Target, thioredoxin from Muribaculaceae: MTYDQEIRSSKVVLMEFYASWCPHCQRMMPVVAQVKELLDGRANVCQLDIDNNKEAADAADVRSIPSFLIYVDGEEAWRHTGEIDGEVLLSKIESFL

Starting design, an 88-residue minibinder: GESSTQAWERDQARFREIIRRIAEKAEGRGVPELEELVFNPNVDPREKYKALMKVASPEDKEELRAVMRAMAASYDVDFDEFEALINQ

Predicted structure:
């Protein structure tokens, strides 16, 4: 599935750009997993490894990892760079539902 | 000057070349599974790094660290923190 398809895969999409060798990204993995579970399909969660998705990272203008972007109807509505508290992330996603 | 995209592409090419060189040297010493590990896209990069560092010459270790540090810097990742966690 392409980047353009992913950002339109549901009305609201959370996209994370990460790398498994990045310590901050590693700390976020269980947090994002829990956010995905709590969302229960109300928004798609797409996690893109920058080692295999450089074109997508460039298209989204990602300059640091982890980066979290929320798309609404295929348009970027919000982004955050760096670690983020799971309750804050979930609340932000829910504000767009 | 060189763009950030050109720098990333150069670093990625150097990374693949160093990995190939380390794997070729190791294959000549009877470590054929290393090549399967390091070129498998489904293997965790941390495990690839650990495996390469176990067999690399001192010179190849330094070059691998240098290119990994450059790639980490492209995305504001602290390479020293990464390496410290690997050695735990």
């Amino acid at each position: 599935m392409t980047y353009d398809q992913e950002i339109r895969s549901s009305k609201v999409v959370l996209m994370e750009f990460y790398a498994s060798w990045c310590p901050h990204c590693q700390r976020m993995m269980p947090v994002v997993a829990q956010v995905k579970e709590l969302l229960d399909g109300r928004a798609n969660v797409c996690q893109l490894d920058i080692d295999n998705n450089k074109e997508a990272a460039d298209a989204a203008d990602v300059r640091s990892i982890p980066s979290f972007l929320i798309y609404v109807d295929g348009e970027e509505a919000w982004r955050h760079t760096g670690e983020i508290d799971g309750e804050v992330l979930l609340s932000k996603i829910e504000s767009f539902l | 000057g060189e763009s950030s995209t050109q720098a990333w592409e150069r670093d990625q090419a150097r990374f693949r070349e160093i990995i190939r060189r380390i794997a070729e040297k190791a294959e000549g010493r009877g470590v054929p599974e290393l090549e399967e590990l390091v070129f498998n896209p489904n293997v965790d990069p941390r495990e690839k790094y650990k495996a390469l560092m176990k067999v690399a010459s001192p010179e190849d270790k330094e070059e691998l660290r240098a290119v990994m540090r450059a790639m980490a810097a492209s995305y504001d990742v602290d390479f020293d923190e990464f390496e410290a966690l690997i050695n735990q």

The site centered on the target loop bearing Ser20, Trp21 and Cys22 and the adjoining helix bearing Pro23, Gln26 and Arg27. It extended across Ile50, Asp51 and Lys54 to the loop from Val62 to Ile65. No binding was measured; all structures and outcomes described here were computed. Each mutant was built on, and compared with, the best design so far, termed the working design.

The R46G and D76P mutations within the binding region were predicted to disfavor binding. Binder Arg46, in helix 3, had hydrogen-bonded to target Gln26, and binder loop residue Asp76 had rested against target Ser64. The mutant could not be placed reliably on the target. Glycine loosens a backbone and proline restricts it, but their effects were not separated.

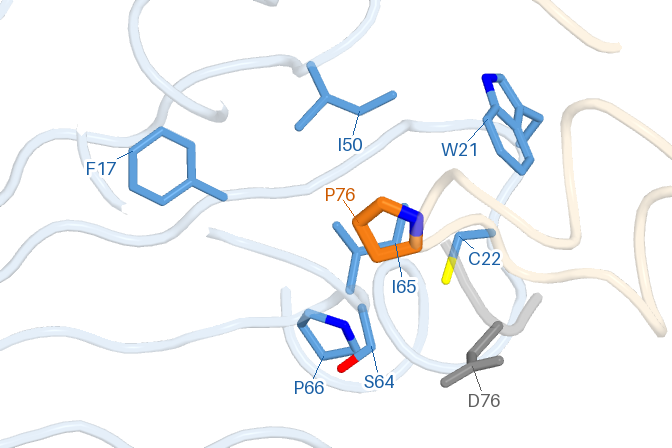
D76P overlaid on the earlier pose near target Ser64 and Ile65, with the old side chain gray, the new one orange and target residues blue. The close-ups each come from a single predicted structure, whose polar contacts are dashed; the text follows the consensus of the predictions, so the two can differ.

With P45H and V77L on the binder, predicted binding went down. Pro45, in helix 3, had lain against target Ser20 and Trp21, and loop residue Val77 against target Trp21, Cys22 and Ile65. No dependable binding mode emerged. Both replacements were larger, and either may have fitted poorly beside the target loop.

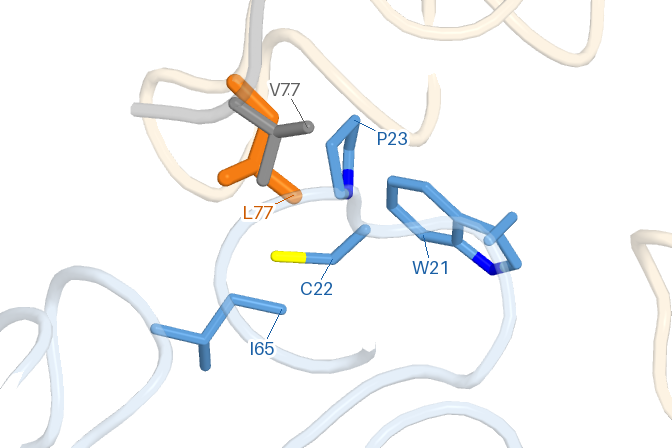
V77L beside target Trp21, Cys22, Pro23 and Ile65.

When M71F was applied, modelled binding weakened. Met71, in binder helix 4, had only grazed target Trp21, and the mutant's placement was uncertain. The contacts did not explain the loss, although a rigid ring may have been harder to accommodate than flexible methionine.

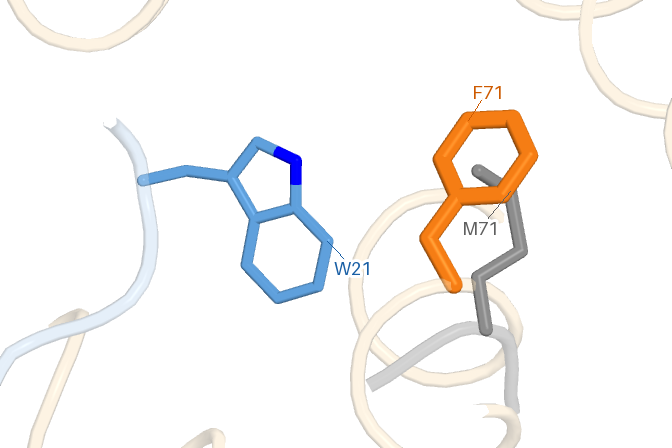
M71F beside target Trp21.

Y75A made the binder inferior to the working design in predicted binding. Tyr75, in helix 4, had nestled against target Ile50, Val62, Ser64 and Ile65, hydrogen-bonded to Lys54 and paired its backbone with that of Ile65. The alanine mutant had no well-defined orientation, probably because a methyl group could not cover the surface occupied by the ring.

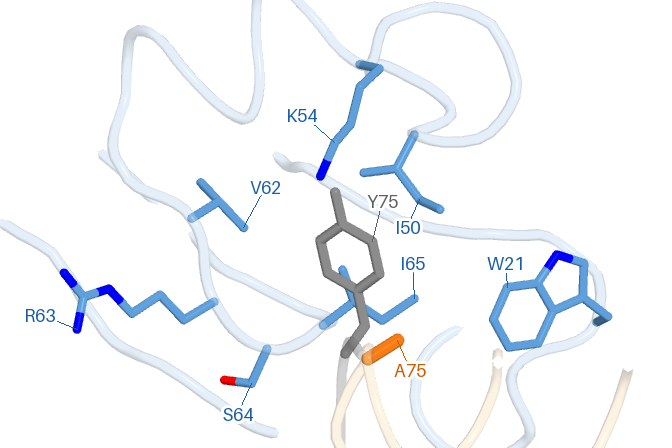
Y75A overlaid on the earlier pose, among target Ile50, Lys54, Val62 and Ile65.

The R46D/Y75S mutant was expected to bind less avidly than the working design. Aspartate reversed the charge facing target Gln26, while serine kept a hydroxyl but lacked the ring and the reach toward target Lys54. The complex was poorly defined, and the loss of tyrosine alone could have sufficed.

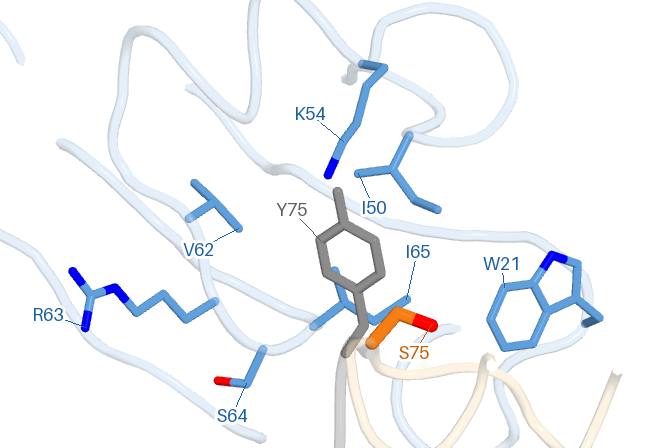
Y75S overlaid on the earlier pose, near target Ile50, Lys54 and Ile65.

The binder carrying V77F underperformed the working design in predicted binding. Valine had supplied a compact, branched surface to target Trp21, Cys22 and Ile65. With phenylalanine no convincing complex formed, suggesting that this niche had little room for extra hydrophobic bulk.

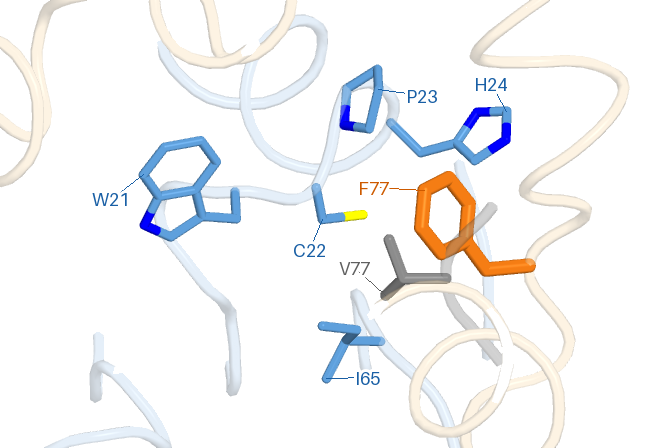
V77F beside target Trp21, Cys22 and Ile65.

Together, Y75E and E81H were computed to disfavor binding. The former put a charge where the binder's ring had met target Ile50, Val62 and Ile65. The latter removed a helix 5 glutamate that had touched target Pro23 and formed a salt bridge with Arg27. Either could have contributed, and the new contacts could not be assigned.

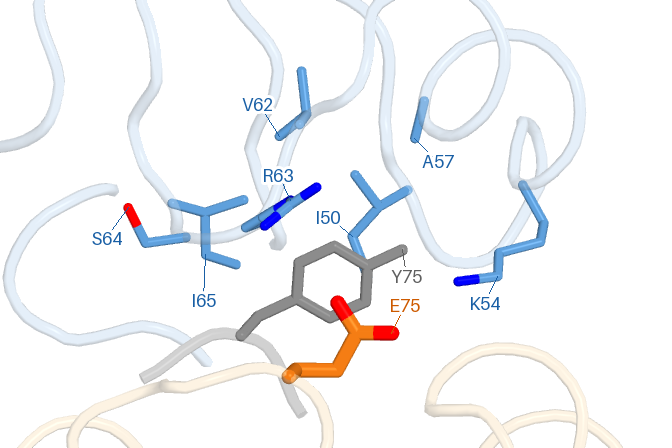
Y75E overlaid on the earlier pose, near target Ile50, Lys54 and Val62.

With F82H on the binder, predicted binding fell. Phe82, in helix 5, had leaned on target Trp21 and Pro23, whereas the mutant found no reliable seat. The smaller, more polar histidine ring presumably suited these nonpolar surfaces less well.

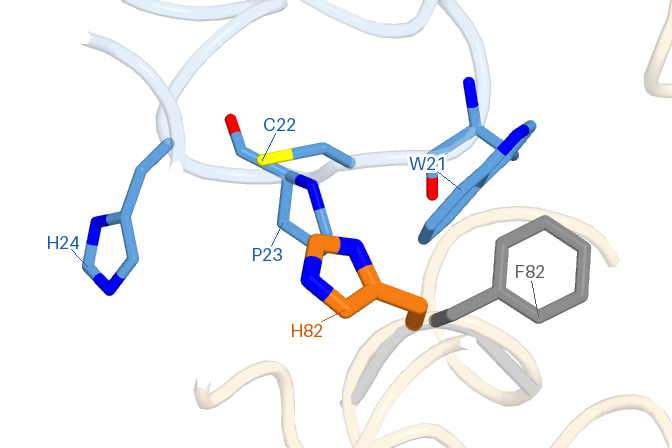
F82H overlaid on the earlier pose, beside target Trp21 and Pro23.

When R46Q and E81Q were applied, association with the target was predicted to weaken. Binder Arg46 had engaged target Gln26, and binder Glu81 had paired with target Arg27. Glutamine can hydrogen-bond but cannot form a salt bridge, so loss of that charge pair was a plausible cause, though the mutant's geometry remained unresolved.

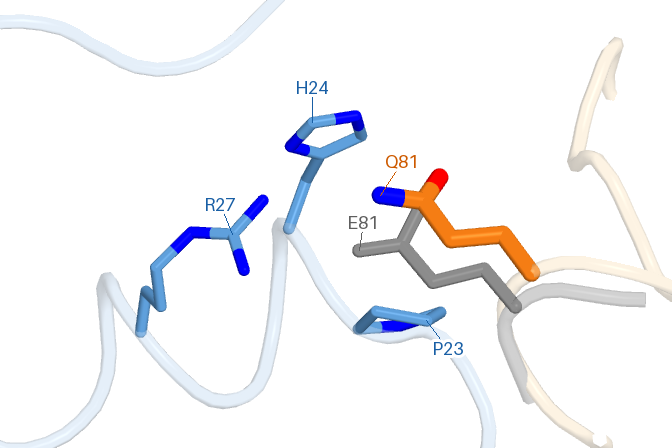
E81Q near target Pro23, His24 and Arg27.

D76E with V77F left the binder inferior to the working design in computed binding. Both enlarged binder loop residues, one facing target Ser64 and the other Trp21, Cys22 and Ile65, and no trustworthy arrangement resulted. V77F had already been unfavorable alone, and the longer acid did not rescue it.

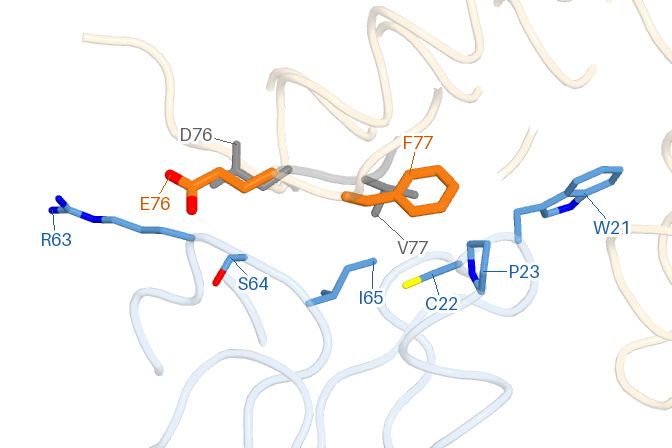
V77F and D76E near target Trp21, Cys22, Ser64 and Ile65.

The Y75Q/F82I mutant was expected to bind less avidly than the working design. It gave up both the ring against target Ile50 and Ile65 and the ring against target Trp21 and Pro23. Its position on the target was indeterminate, as with the earlier single mutations at these sites.

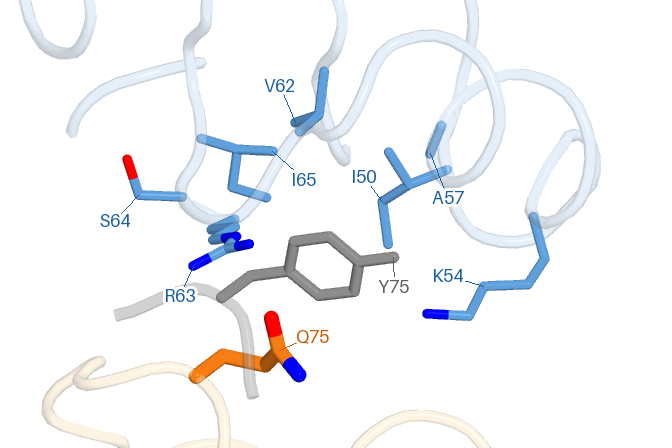
Y75Q overlaid on the earlier pose, near target Ile50, Lys54 and Ile65.

The binder carrying P45K far outperformed the working design in predicted binding. Where proline had met target Ser20 and Trp21, lysine lay along Trp21 and reached Asp51, forming a salt bridge. Binder Met68 also came into contact with target Trp21. Lysine appeared to suit this spot by offering a hydrocarbon stem to the indole and a positive tip to the nearby acid. This mutant became the working design.

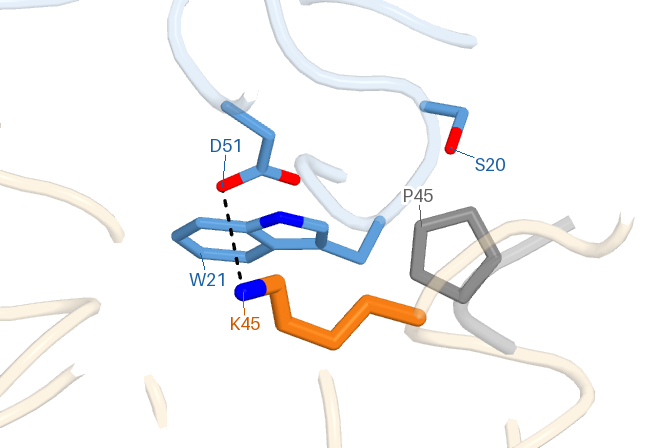
P45K beside target Ser20, Trp21 and Asp51.

K45Y and S74Q within the binding region were predicted to disfavor binding strongly. Tyrosine touched target Ser20 and Trp21, as proline had, but did not engage Asp51, and binder Met68 lost its hold on target Trp21. Binder position 74, in helix 4, stayed peripheral. The contacts therefore pointed to the loss of lysine, although it was not isolated here.

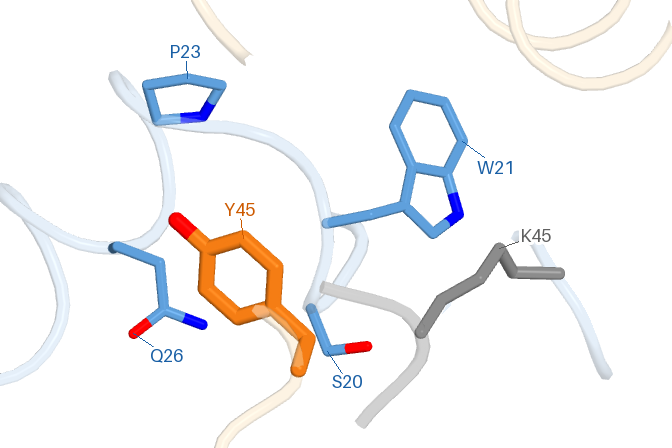
K45Y near target Ser20 and Trp21, with the old binder overlaid on the new pose.

With D44N and R46G on the binder, predicted binding went up, and both were carried forward. Loop residue Asn44 stayed against target Ser20 but lacked the hydrogen bond made by aspartate. Binder Arg46 had by now been resting on target Trp21, which glycine only brushed. These thinner contacts did not explain the gain. R46G had earlier fared poorly alongside D76P, so its partner mutation or the surrounding sequence evidently mattered.

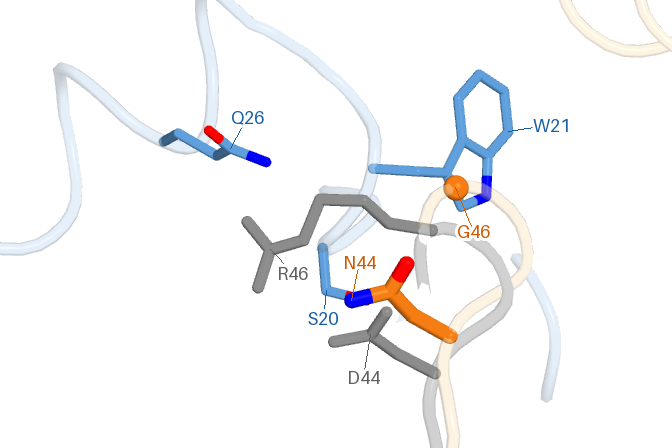
R46G and D44N near target Ser20, Trp21 and Gln26.

When Y75L and F82I were applied, modelled binding weakened sharply. Binder Leu75 kept its contact with target Ile50 and the backbone bond to Ile65, and added Trp21, but lost Ala57, Val62 and the hydrogen bond to Lys54. Binder Ile82 still met target Trp21 and Pro23. Elsewhere, binder Ala72 parted from target Trp21, and binder Glu81 from target Pro23 and Arg27. Hydrophobicity alone seemed insufficient to replace the pair of rings.

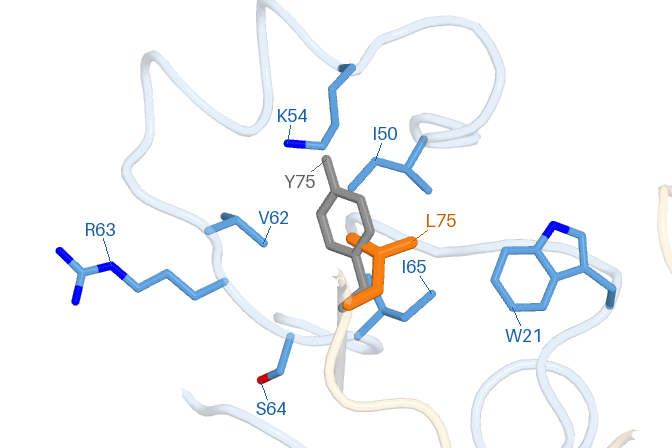
Y75L among target Trp21, Ile50, Lys54 and Ile65.

W8R with A72W made the binder far inferior to the working design in predicted binding. Trp8, in helix 1, had covered target Ile50, Asp51 and Lys54, and Ala72, in helix 4, had sat against target Trp21. The mutant could not be positioned with any certainty. Arginine may have been repelled by target Lys54, or the new tryptophan may have crowded target Trp21.

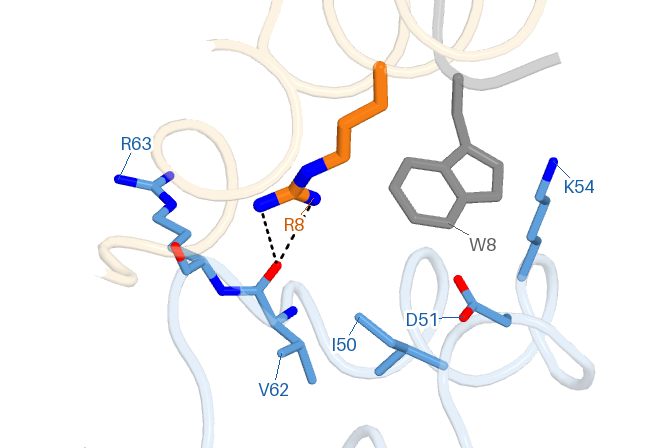
W8R near target Ile50, Asp51 and Lys54.

The I19A/M71I mutant was expected to bind more avidly than the working design, and replaced it. Binder Ile71 settled against target Trp21, which methionine had scarcely reached, while position 19, in binder helix 1, made no persistent target contact in either form. A compact, branched side chain may have fitted where phenylalanine had not, though I19A could also have contributed. The gain came despite loss of the salt bridge from binder Lys45 to target Asp51, the hydrogen bond from binder Thr5 to target Asp58, and the backbone bond from binder Tyr75 to target Ile65.

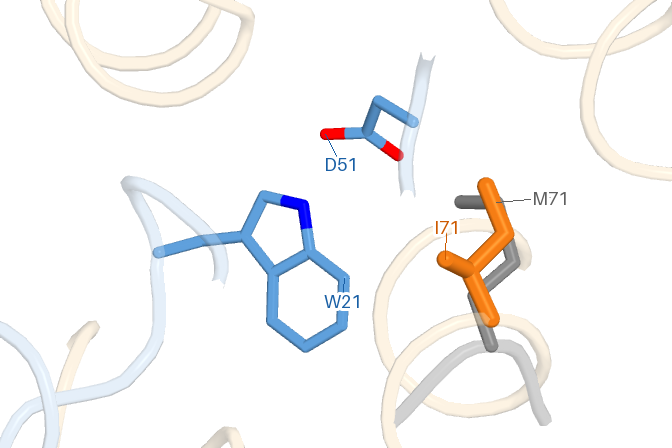
M71I near target Trp21 and Asp51.

The binder carrying M68V and S74E greatly underperformed the working design in predicted binding. In helix 4, the shorter Val68 lost contact with target Trp21, and Glu74, like serine, only skirted target Arg63. Hydrogen bonds from binder Gln12 to target Asp51 and from binder Asn44 and Lys45 to target Ser20 disappeared. The binder regained its Thr5 hydrogen bond, its Lys45 salt bridge and its Trp8 contact with target Asp51, but these apparently did not compensate.

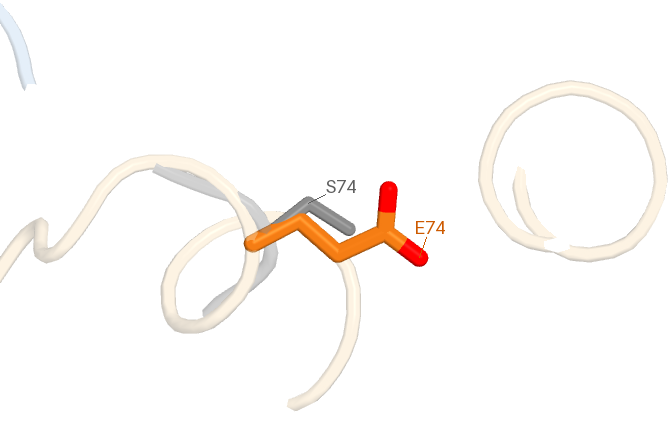
S74E, with no target residue close enough to be drawn.

Together, D76N and F79Q were computed to disfavor binding strongly. Binder Asn76 remained at the fringe of target Arg63 and Ser64, while Gln79, in helix 5, lost the faint contact phenylalanine had made with target Trp21. Binder Phe82 withdrew from target Pro23 and Gln26, although binder Tyr75 recovered its backbone bond to target Ile65. Phe79 may have helped to position helix 5, but an effect of D76N could not be excluded.

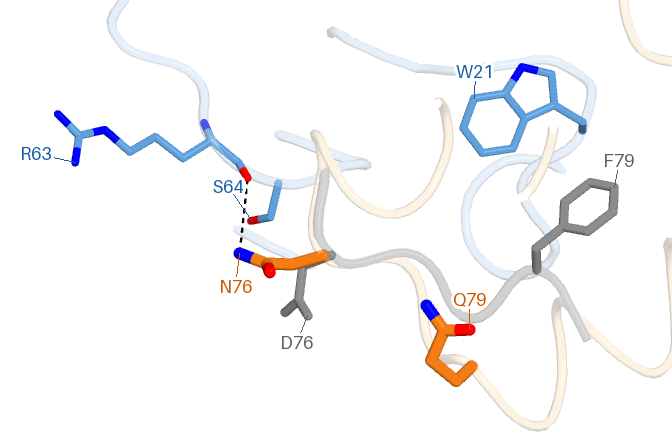
D76N and F79Q near target Trp21, Arg63 and Ser64.

The best design carried I19A, D44N, P45K, R46G and M71I, and was predicted to bind far better than the starting design: GESSTQAWERDQARFREIARRIAEKAEGRGVPELEELVFNPNVNKGEKYKALMKVASPEDKEELRAVMRAIAASYDVDFDEFEALINQ

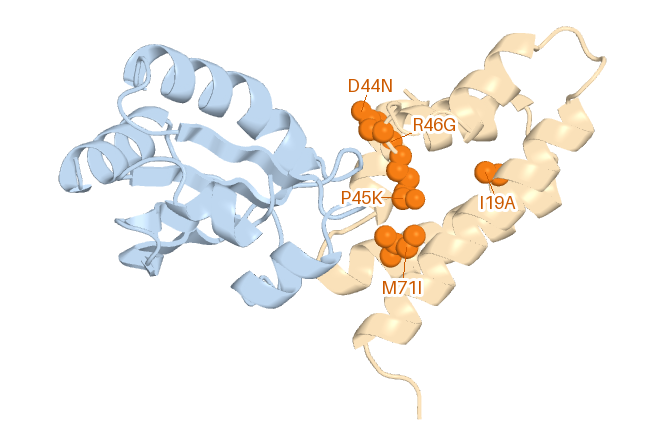
The final complex, with the target pale blue, the binder pale orange and side chains that differ from the start as orange spheres.

Overall, the predictions favored a binder that surrounded target Trp21 with closely fitted nonpolar surface, supplied by Met68, Ile71, a small Ala72, a compact Val77 and an aromatic Phe82. They favored lysine at binder position 45, spanning target Trp21 and Asp51; this was the only gain traced to a single mutation, though its salt bridge did not persist. On one flank, the rings of binder Trp8 and Tyr75 covered target Ile50, with the tyrosine also hydrogen-bonding to Lys54 and lining the Val62 to Ile65 loop. On the other, binder Glu81, Phe82 and Leu85 enclosed target Pro23, with the acid paired to Arg27. Polar anchors ran from binder Gln12 to target Asp51, and from binder Asn44 and the backbone of positions 45 and 46 to target Ser20.

The predictions disfavored phenylalanine at binder positions 71 and 77, and every tested replacement of Tyr75 or Phe82. On the less direct evidence of paired mutations, they also argued against enlarging binder Ala72 or giving up Trp8, Met68, Asp76, Phe79 or Glu81.